# Editing an antibody against an Acidaminococcus DUF2922 protein

The target is a DUF2922 domain-containing protein from Acidaminococcus: MYNKNHNLDIMFKDGYKNSRTVRIPCPKETLTAEAVTAAAQEIINLGTLLTDKNYPLVSMTSAKVKLVTDILDK

The starting antibody Fv, with heavy chain (HC) and light chain (LC) each numbered sequentially: VH: EVQLVQSGAEVKKPGESLKISCKGSGYGFSFYYIGWVRQMPGKGLEWMGVIFPLNSSTRYSPSFQGQVTISADKSISTAYLQWSSLKASDTAMYYCARTLYFRYGGRYNYLMDVWGKGTTVTVSS VL: QSVLTQPPSASGTPGQRVTISCSGSSSNIGSRFVYWYQQLPGTAPKLFIYRDRPADSGVPDRFSGSKSGTSASLAISGLRSEDEADYYCAATDSSSNSLVFGTGTKVTVL

Backbone model:
Amino acid sequence: MYNKNHNLDIMFKDGYKNSRTVRIPCPKETLTAEAVTAAAQEIINLGTLLTDKNYPLVSMTSAKVKLVTDILDK
Amino acid sequence: EVQLVQSGAEVKKPGESLKISCKGSGYGFSFYYIGWVRQMPGKGLEWMGVIFPLNSSTRYSPSFQGQVTISADKSISTAYLQWSSLKASDTAMYYCARTLYFRYGGRYNYLMDVWGKGTTVTVSS
Amino acid sequence: QSVLTQPPSASGTPGQRVTISCSGSSSNIGSRFVYWYQQLPGTAPKLFIYRDRPADSGVPDRFSGSKSGTSASLAISGLRSEDEADYYCAATDSSSNSLVFGTGTKVTVL
């Protein structure tokens, strides 16, 4: 069961292999590789997100659901 | 890492059919275009077309439209290039390449970033 | 279909700078990114240059690219014997909605 502590991290590359990760909180449990790929391609095709080197994204290299827990939390 | 493995050399006679293959590994095969490039003996590179394996959407160069068939089977991470009736002029090296498709400034671009080693096709009587 | 025009050959001695031109049109080089591929004898092409410099760390930084208007150029500084190969420019062409390659340049190291 995914909740607010889970994030979908989609890692992108530009043409010089620099990375940009887009984090999406609270991902749906019904995510498929096809749906994530379609969303990633839409992000690439918008052309508004750049790497920190200011180059356009050209590919998605991974998509991972991560649980983030504050170790100081009860 | 990312690899494209192409089928072995082919020696054929005019009029025969042929289907050569390109198998991808080390990445999400279905989610990237595969492009095909012809190189006739002693000549340059000619872009033939691309396929998106997830939905089998294809695009051909005007020079190759109707001359070859590009297809894919995503369940085995393989793209294909096929002739129904070979001609002697089809004698060439054929490369597949992973092709990135992206947009910048309202304009899209193709980028062939990883290439197979090629398949030699010889068509002679 | 459009093709990008390159000189058929270029040569230099070790340590020299060699440049290769690539001439296109407003539908390709003038509006799209330019790529350069190296093809060593008997091998597949390899992406060397994305836009103005190496596409990955495996390509020497002595290779660089540039473009102005509808023309592009590849420069090889500090020419070495392993640079002897065929070089192709490439760009997307909007009029045919396809990738187009240059005619190719054979670089010879003297």
């Amino acid at each position: 069961m995914y909740n607010k502590n889970h994030n979908l991290d989609i890692m992108f590359k530009d043409g010089y292999k620099n990375s940009r990760t887009v984090r999406i909180p609270c991902p749906k449990e019904t995510l498929t590789a096809e749906a994530v790929t379609a969303a990633a391609q839409e992000i690439i095709n918008l052309g508004t997100l750049l790497t920190d080197k200011n180059y356009p994204l050209v590919s998605m290299t991974s998509a991972k659901v991560k649980l983030v827990t504050d170790i100081l939390d009860k | 890492e990312v690899q494209l493995v192409q089928s072995g050399a082919e020696v054929k006679k005019p009029g025969e059919s042929l289907k050569i293959s390109c198998k991808g590994s080390g990445y999400g095969f279905s989610f990237y275009y595969i492009g095909w490039v012809r190189q006739m003996p002693g000549k340059g590179l000619e872009w033939m077309g691309v396929i998106f394996p997830l939905n089998s959407s294809t695009r051909y160069s005007p020079s190759f439209q109707g001359q070859v068939t590009i297809s894919a089977d995503k369940s085995i991470s393989t793209a294909y290039l096929q002739w129904s009736s070979l001609k002697a002029s089809d004698t060439a090296m054929y490369y597949c390449a992973r092709t990135l498709y992206f947009r910048y400034g309202g304009r899209y671009n193709y980028l062939m970033d990883v290439w197979g080693k090629g398949t030699t096709v010889t068509v002679s009587s | 279909q459009s093709v990008l025009t390159q000189p058929p050959s270029a040569s230099g001695t070790p340590g020299q700078r060699v440049t290769i031109s690539c001439s296109g049109s407003s539908s390709n080089i003038g509006s799209r990114f330019v790529y350069w591929y190296q093809q060593l004898p008997g091998t597949a092409p390899k992406l060397f240059i994305y836009r103005d410099r190496p596409a990955d760390s495996g390509v020497p930084d002595r290779f660089s690219g540039s473009k102005s208007g509808t023309s592009a150029s590849l420069a090889i500084s500090g020419l070495r014997s392993e640079d002897e190969a065929d070089y192709y420019c490439a760009a997307t062409d909007s009029s045919s909605n396809s990738l187009v390659f240059g005619t190719g340049t054979k670089v010879t190291v003297l």

Every structure and outcome here is a computed prediction, not a measurement.

## Trial 1: HC L100R and LC A55P

With HC L100R and LC A55P, predicted affinity stays about level with the incumbent, the best design so far. In CDR-H3, Arg100 keeps leucine's packing against target Val58 and Ser59 and adds a hydrogen bond to Ser59. In CDR-L2, Pro55 only grazes the target, much as alanine did. Neighboring CDR-H3 residues gain contacts too, but with no net benefit, and neither edit is kept.

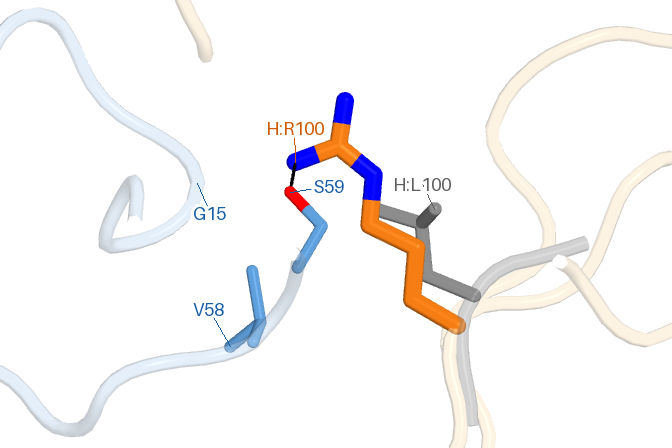
HC L100R near target Gly15, Val58 and Ser59, with the old side chain gray, the new one orange and target residues blue. The close-ups each come from a single predicted structure, whose polar contacts are dashed; the text follows the consensus of the predictions, so the two can differ.

## Trial 2: HC R103L

HC R103L weakens the modelled complex. Arg103, in CDR-H3, packs against target Asn45 and hydrogen-bonds to its backbone. Leucine's side chain cannot make that bond, which may contribute, although the variant cannot be placed reliably on the target. Arginine stays.

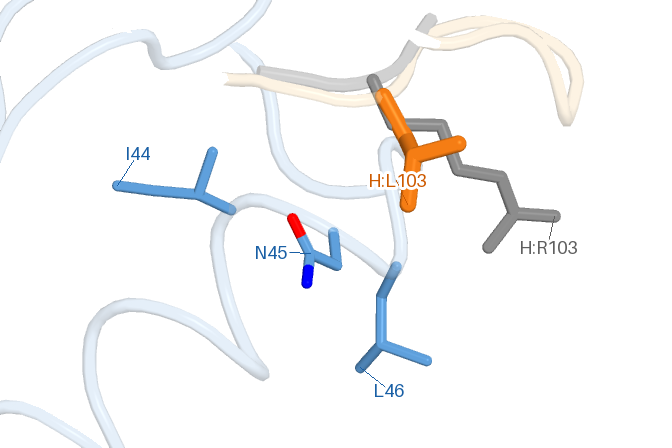
HC R103L beside target Ile44, Asn45 and Leu46.

## Trial 3: HC F31H and LC R53V

The variant with HC F31H and LC R53V is predicted to bind worse. Phe31, in CDR-H1, rests on target Ala33, Glu34 and Thr37, while Arg53, in CDR-L2, packs against target Tyr16 and Tyr55 and hydrogen-bonds to the latter. Histidine is more polar than phenylalanine, and valine lacks arginine's reach. The new pose is uncertain and neither edit can be blamed alone. Both are dropped.

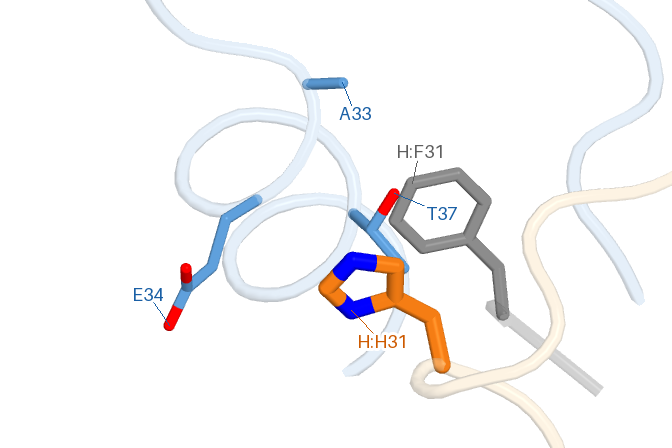
HC F31H with target Ala33, Glu34 and Thr37.

## Trial 4: LC R53Y

LC R53Y seems to hurt binding in the prediction, and leaves no dependable pose. Tyrosine can both pack and hydrogen-bond, but its rigid ring may be a poor substitute for a flexible arginine that lies along target Tyr16 and reaches Tyr55. The incumbent stands.

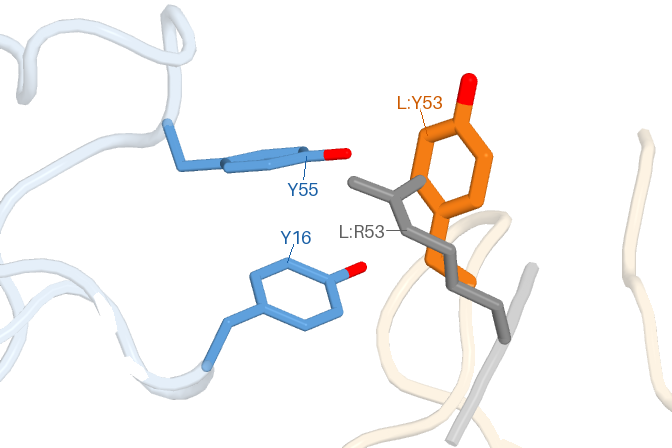
LC R53Y next to target Tyr16 and Tyr55.

## Trial 5: HC F31L and LC Y50D

After HC F31L and LC Y50D, binding is expected to be reduced. LC Tyr50, a framework residue, covers target Gly15 and Tyr16 and bonds to Tyr16 through its backbone. Aspartate swaps that broad ring for a small charged group, while leucine removes the HC ring beside target Glu34 and Thr37. Either could matter, and the modelled placement is too uncertain to say. Neither is kept.

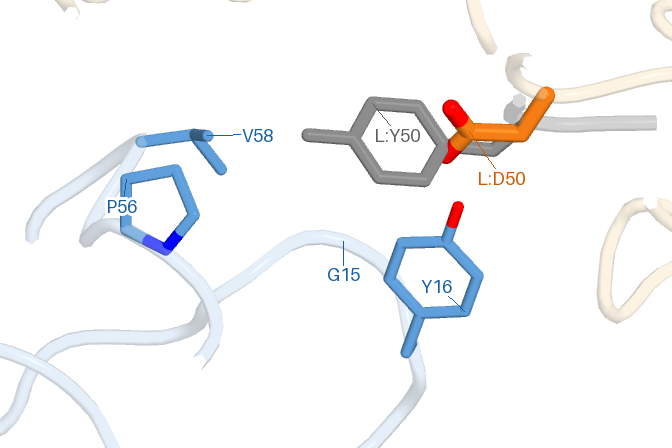
LC Y50D among target Gly15, Tyr16, Pro56 and Val58.

## Trial 6: LC A55S

For LC A55S, predicted affinity rises. Alanine only brushes the target from Gly15 to Lys17, whereas serine hydrogen-bonds to the Gly15 backbone and packs against Tyr16. A small hydroxyl seems well suited to this loop's accessible backbone. Elsewhere, HC Tyr104 gains contact with target Leu50, and LC Arg53 stops packing on target Tyr55. Ser55 joins the incumbent.

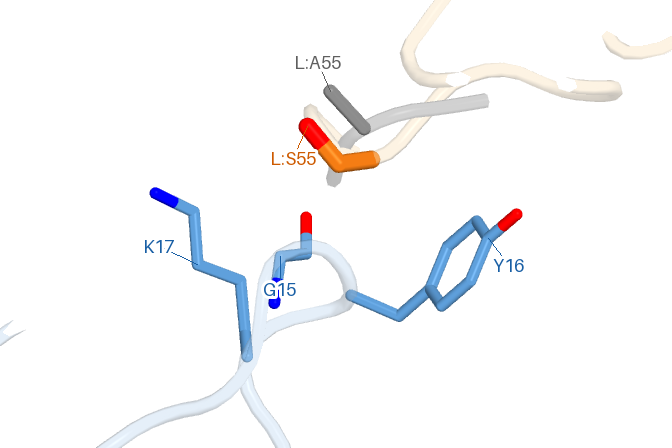
LC A55S alongside target Gly15, Tyr16 and Lys17.

## Trial 7: HC L100R

HC L100R, now made alone, greatly weakens the modelled complex. Leucine packs on the target strand at Val58 and Ser59, while the arginine variant has no trustworthy pose. A positive charge may be awkward near target Lys13, yet the same edit was tolerated alongside LC Pro55 in trial 1. Its cost appears to depend on context. Leucine is retained.

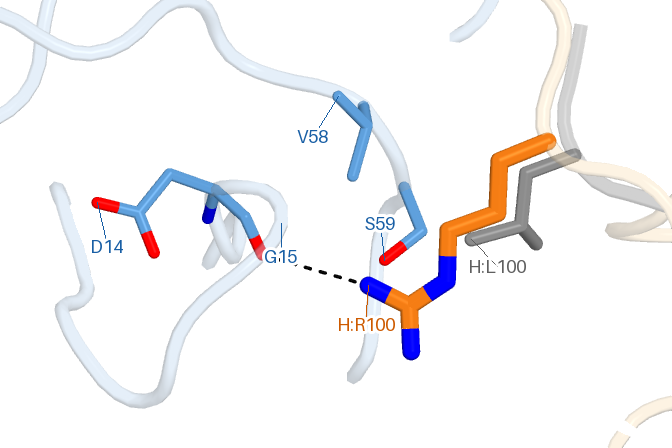
HC L100R with target Asp14, Gly15, Val58 and Ser59.

## Trial 8: HC R103G

The HC R103G variant is predicted to bind better. Arginine's contacts with target Asn45 give way to a backbone-to-backbone hydrogen bond with Ile44. Glycine's flexibility and lack of bulk probably let the loop settle against the end of this helix. That would also fit trial 2, since leucine gives up arginine's bond without offering such freedom. Gly103 is carried forward.

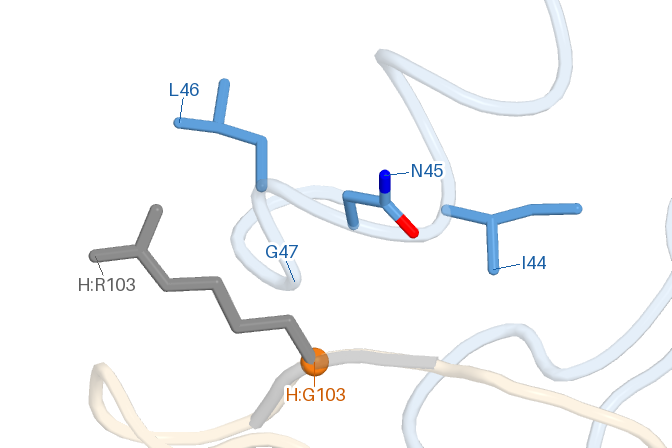
HC R103G against target Ile44, Asn45, Leu46 and Gly47.

## Trial 9: LC Y50R

LC Y50R seems to hurt predicted binding badly. Tyrosine lies against target Gly15 and Tyr16, and with arginine the antibody has no convincing placement. Both charged replacements have now fared worse, although aspartate came with another edit, suggesting that this spot prefers a neutral ring. Tyr50 stays.

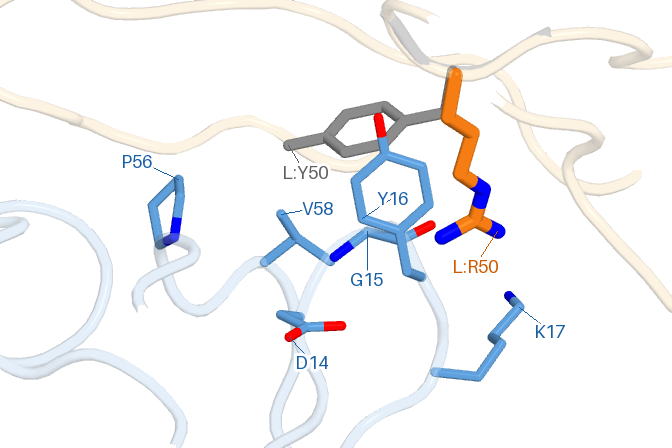
LC Y50R laid onto the earlier design's pose, near target Gly15, Tyr16, Pro56 and Val58.

## Trial 10: LC R51I

After LC R51I, binding is expected to improve. Both arginine and isoleucine at this CDR-L2 position pack against target Tyr55, so the contacts alone do not explain the gain. A compact nonpolar side chain may simply suit the ring better than a long charged one. Ile51 enters the incumbent.

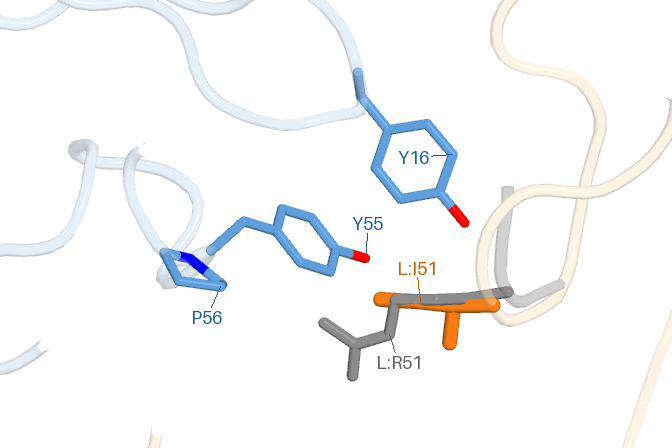
LC R51I beside target Tyr16, Tyr55 and Pro56.

## Trial 11: HC F31Y

With HC F31Y, predicted affinity stays about level. Either ring packs on target Glu34 and Thr37, and the added hydroxyl finds no hydrogen-bond partner on the target. Phenylalanine remains.

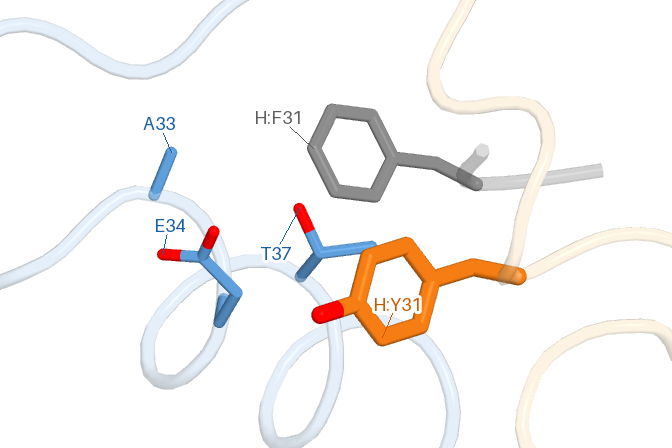
HC F31Y near target Ala33, Glu34 and Thr37.

## Trial 12: LC R53P

LC R53P sharply weakens the modelled complex. Proline still touches target Tyr16 but loses arginine's hydrogen bond to target Tyr55. Next door, LC Asp52 loses its hydrogen bonds to Tyr16, and LC Ser55 no longer packs there. New contacts from LC Ile51 and HC Leu100 do not compensate. Proline has no backbone NH and restricts the chain, so it plausibly distorts CDR-L2. The edit is dropped.

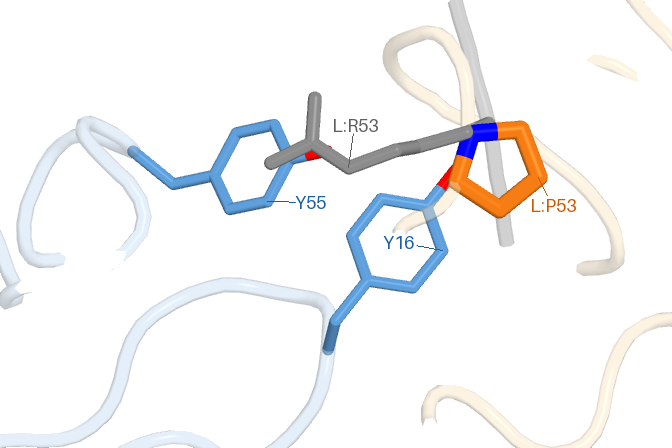
LC R53P with target Tyr16 and Tyr55, the old binder laid onto the new pose.

## Trial 13: HC Y32G

The HC Y32G variant is predicted to bind about as well as the incumbent. Tyr32, in CDR-H1, packs on target Ser59 and hydrogen-bonds to the Met60 backbone, while glycine makes no lasting contact. Those interactions apparently contribute little overall, so a visible hydrogen bond need not be an important one. With nothing gained, tyrosine stays.

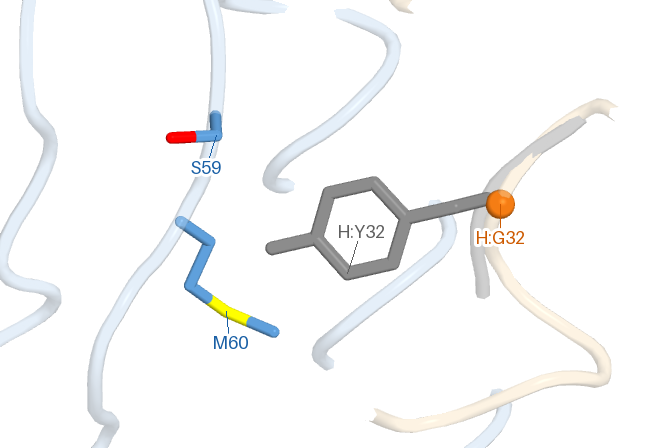
HC Y32G next to target Ser59 and Met60.

## Trial 14: HC F31M and HC L100Y

Together, HC F31M and HC L100Y seem to help predicted binding. Flexible Met31 keeps contact with target Thr37 and trades Glu34 for Met60. Where leucine now touches only target Val58, Tyr100 packs on both Val58 and Ser59 and hydrogen-bonds to Lys13, a natural partner for its hydroxyl.

In CDR-H2, Phe52 gains contact with target Gln41, and Leu54 with Thr37 and Ala38. Meanwhile, HC Tyr32 loses its bond to target Met60, and LC Tyr50 its bond to target Tyr16. The credit cannot be divided between the edits, and both are kept.

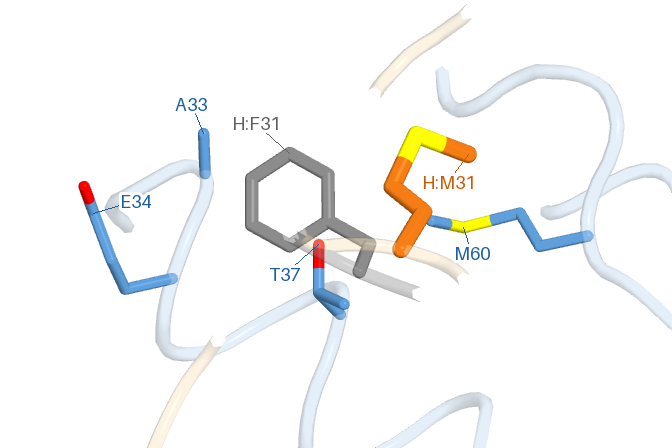
HC F31M among target Ala33, Glu34, Thr37 and Met60.

## Trial 15: LC F33W

After LC F33W, binding is expected to be much reduced. In CDR-L1, tryptophan packs on target Pro56 just as phenylalanine does. The larger ring may crowd its surroundings, but the contacts show no cause. Phe33 is retained.

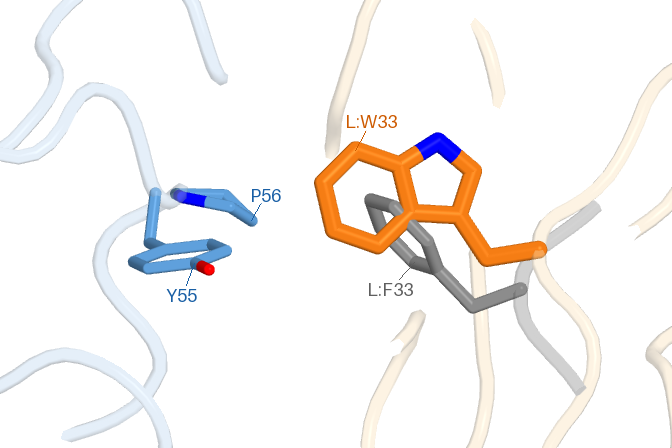
LC F33W beside target Tyr55 and Pro56.

## The best design

The overall best comes from trial 14 and carries HC F31M, L100Y and R103G with LC R51I and A55S. It is predicted to bind far better than the start, with a confidently modelled interface.

Its sequence: VH: EVQLVQSGAEVKKPGESLKISCKGSGYGFSMYYIGWVRQMPGKGLEWMGVIFPLNSSTRYSPSFQGQVTISADKSISTAYLQWSSLKASDTAMYYCARTYYFGYGGRYNYLMDVWGKGTTVTVSS VL: QSVLTQPPSASGTPGQRVTISCSGSSSNIGSRFVYWYQQLPGTAPKLFIYIDRPSDSGVPDRFSGSKSGTSASLAISGLRSEDEADYYCAATDSSSNSLVFGTGTKVTVL

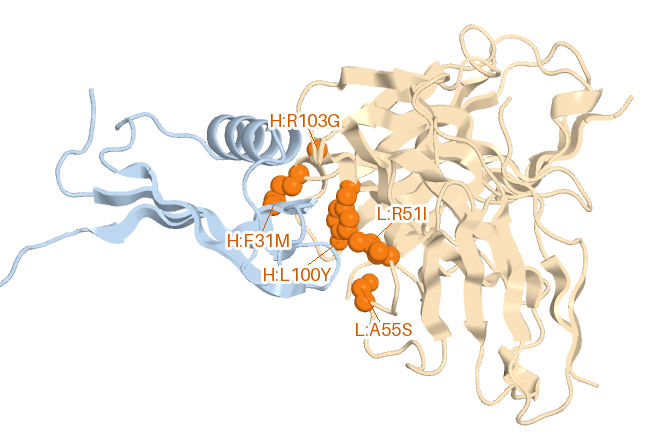
The final complex, with the target pale blue, the binder pale orange and side chains that differ from the start as orange spheres.

## What this target wants

Around target Gly15, Tyr16 and Tyr55, the predictions favor a precise light-chain arrangement: a neutral ring at LC 50, nonpolar isoleucine at 51, arginine at 53 and a small hydroxyl at 55, with Asp52 hydrogen-bonding to target Tyr16. Target Pro56 is better met by phenylalanine than tryptophan at LC 33.

On the heavy chain, they favor glycine at 103, whose backbone bonds to target Ile44. They also favor, as a pair, Tyr100 reaching target Lys13, Val58 and Ser59, and Met31 touching target Thr37 and Met60. HC Phe102 and Tyr104 add aromatic packing around target Pro56, though neither was varied, while the ring at HC 32 appears dispensable.

The predictions argue against charge at LC 50, proline or tyrosine at LC 53, leucine at HC 103 and, with LC Ser55 in place, arginine at HC 100.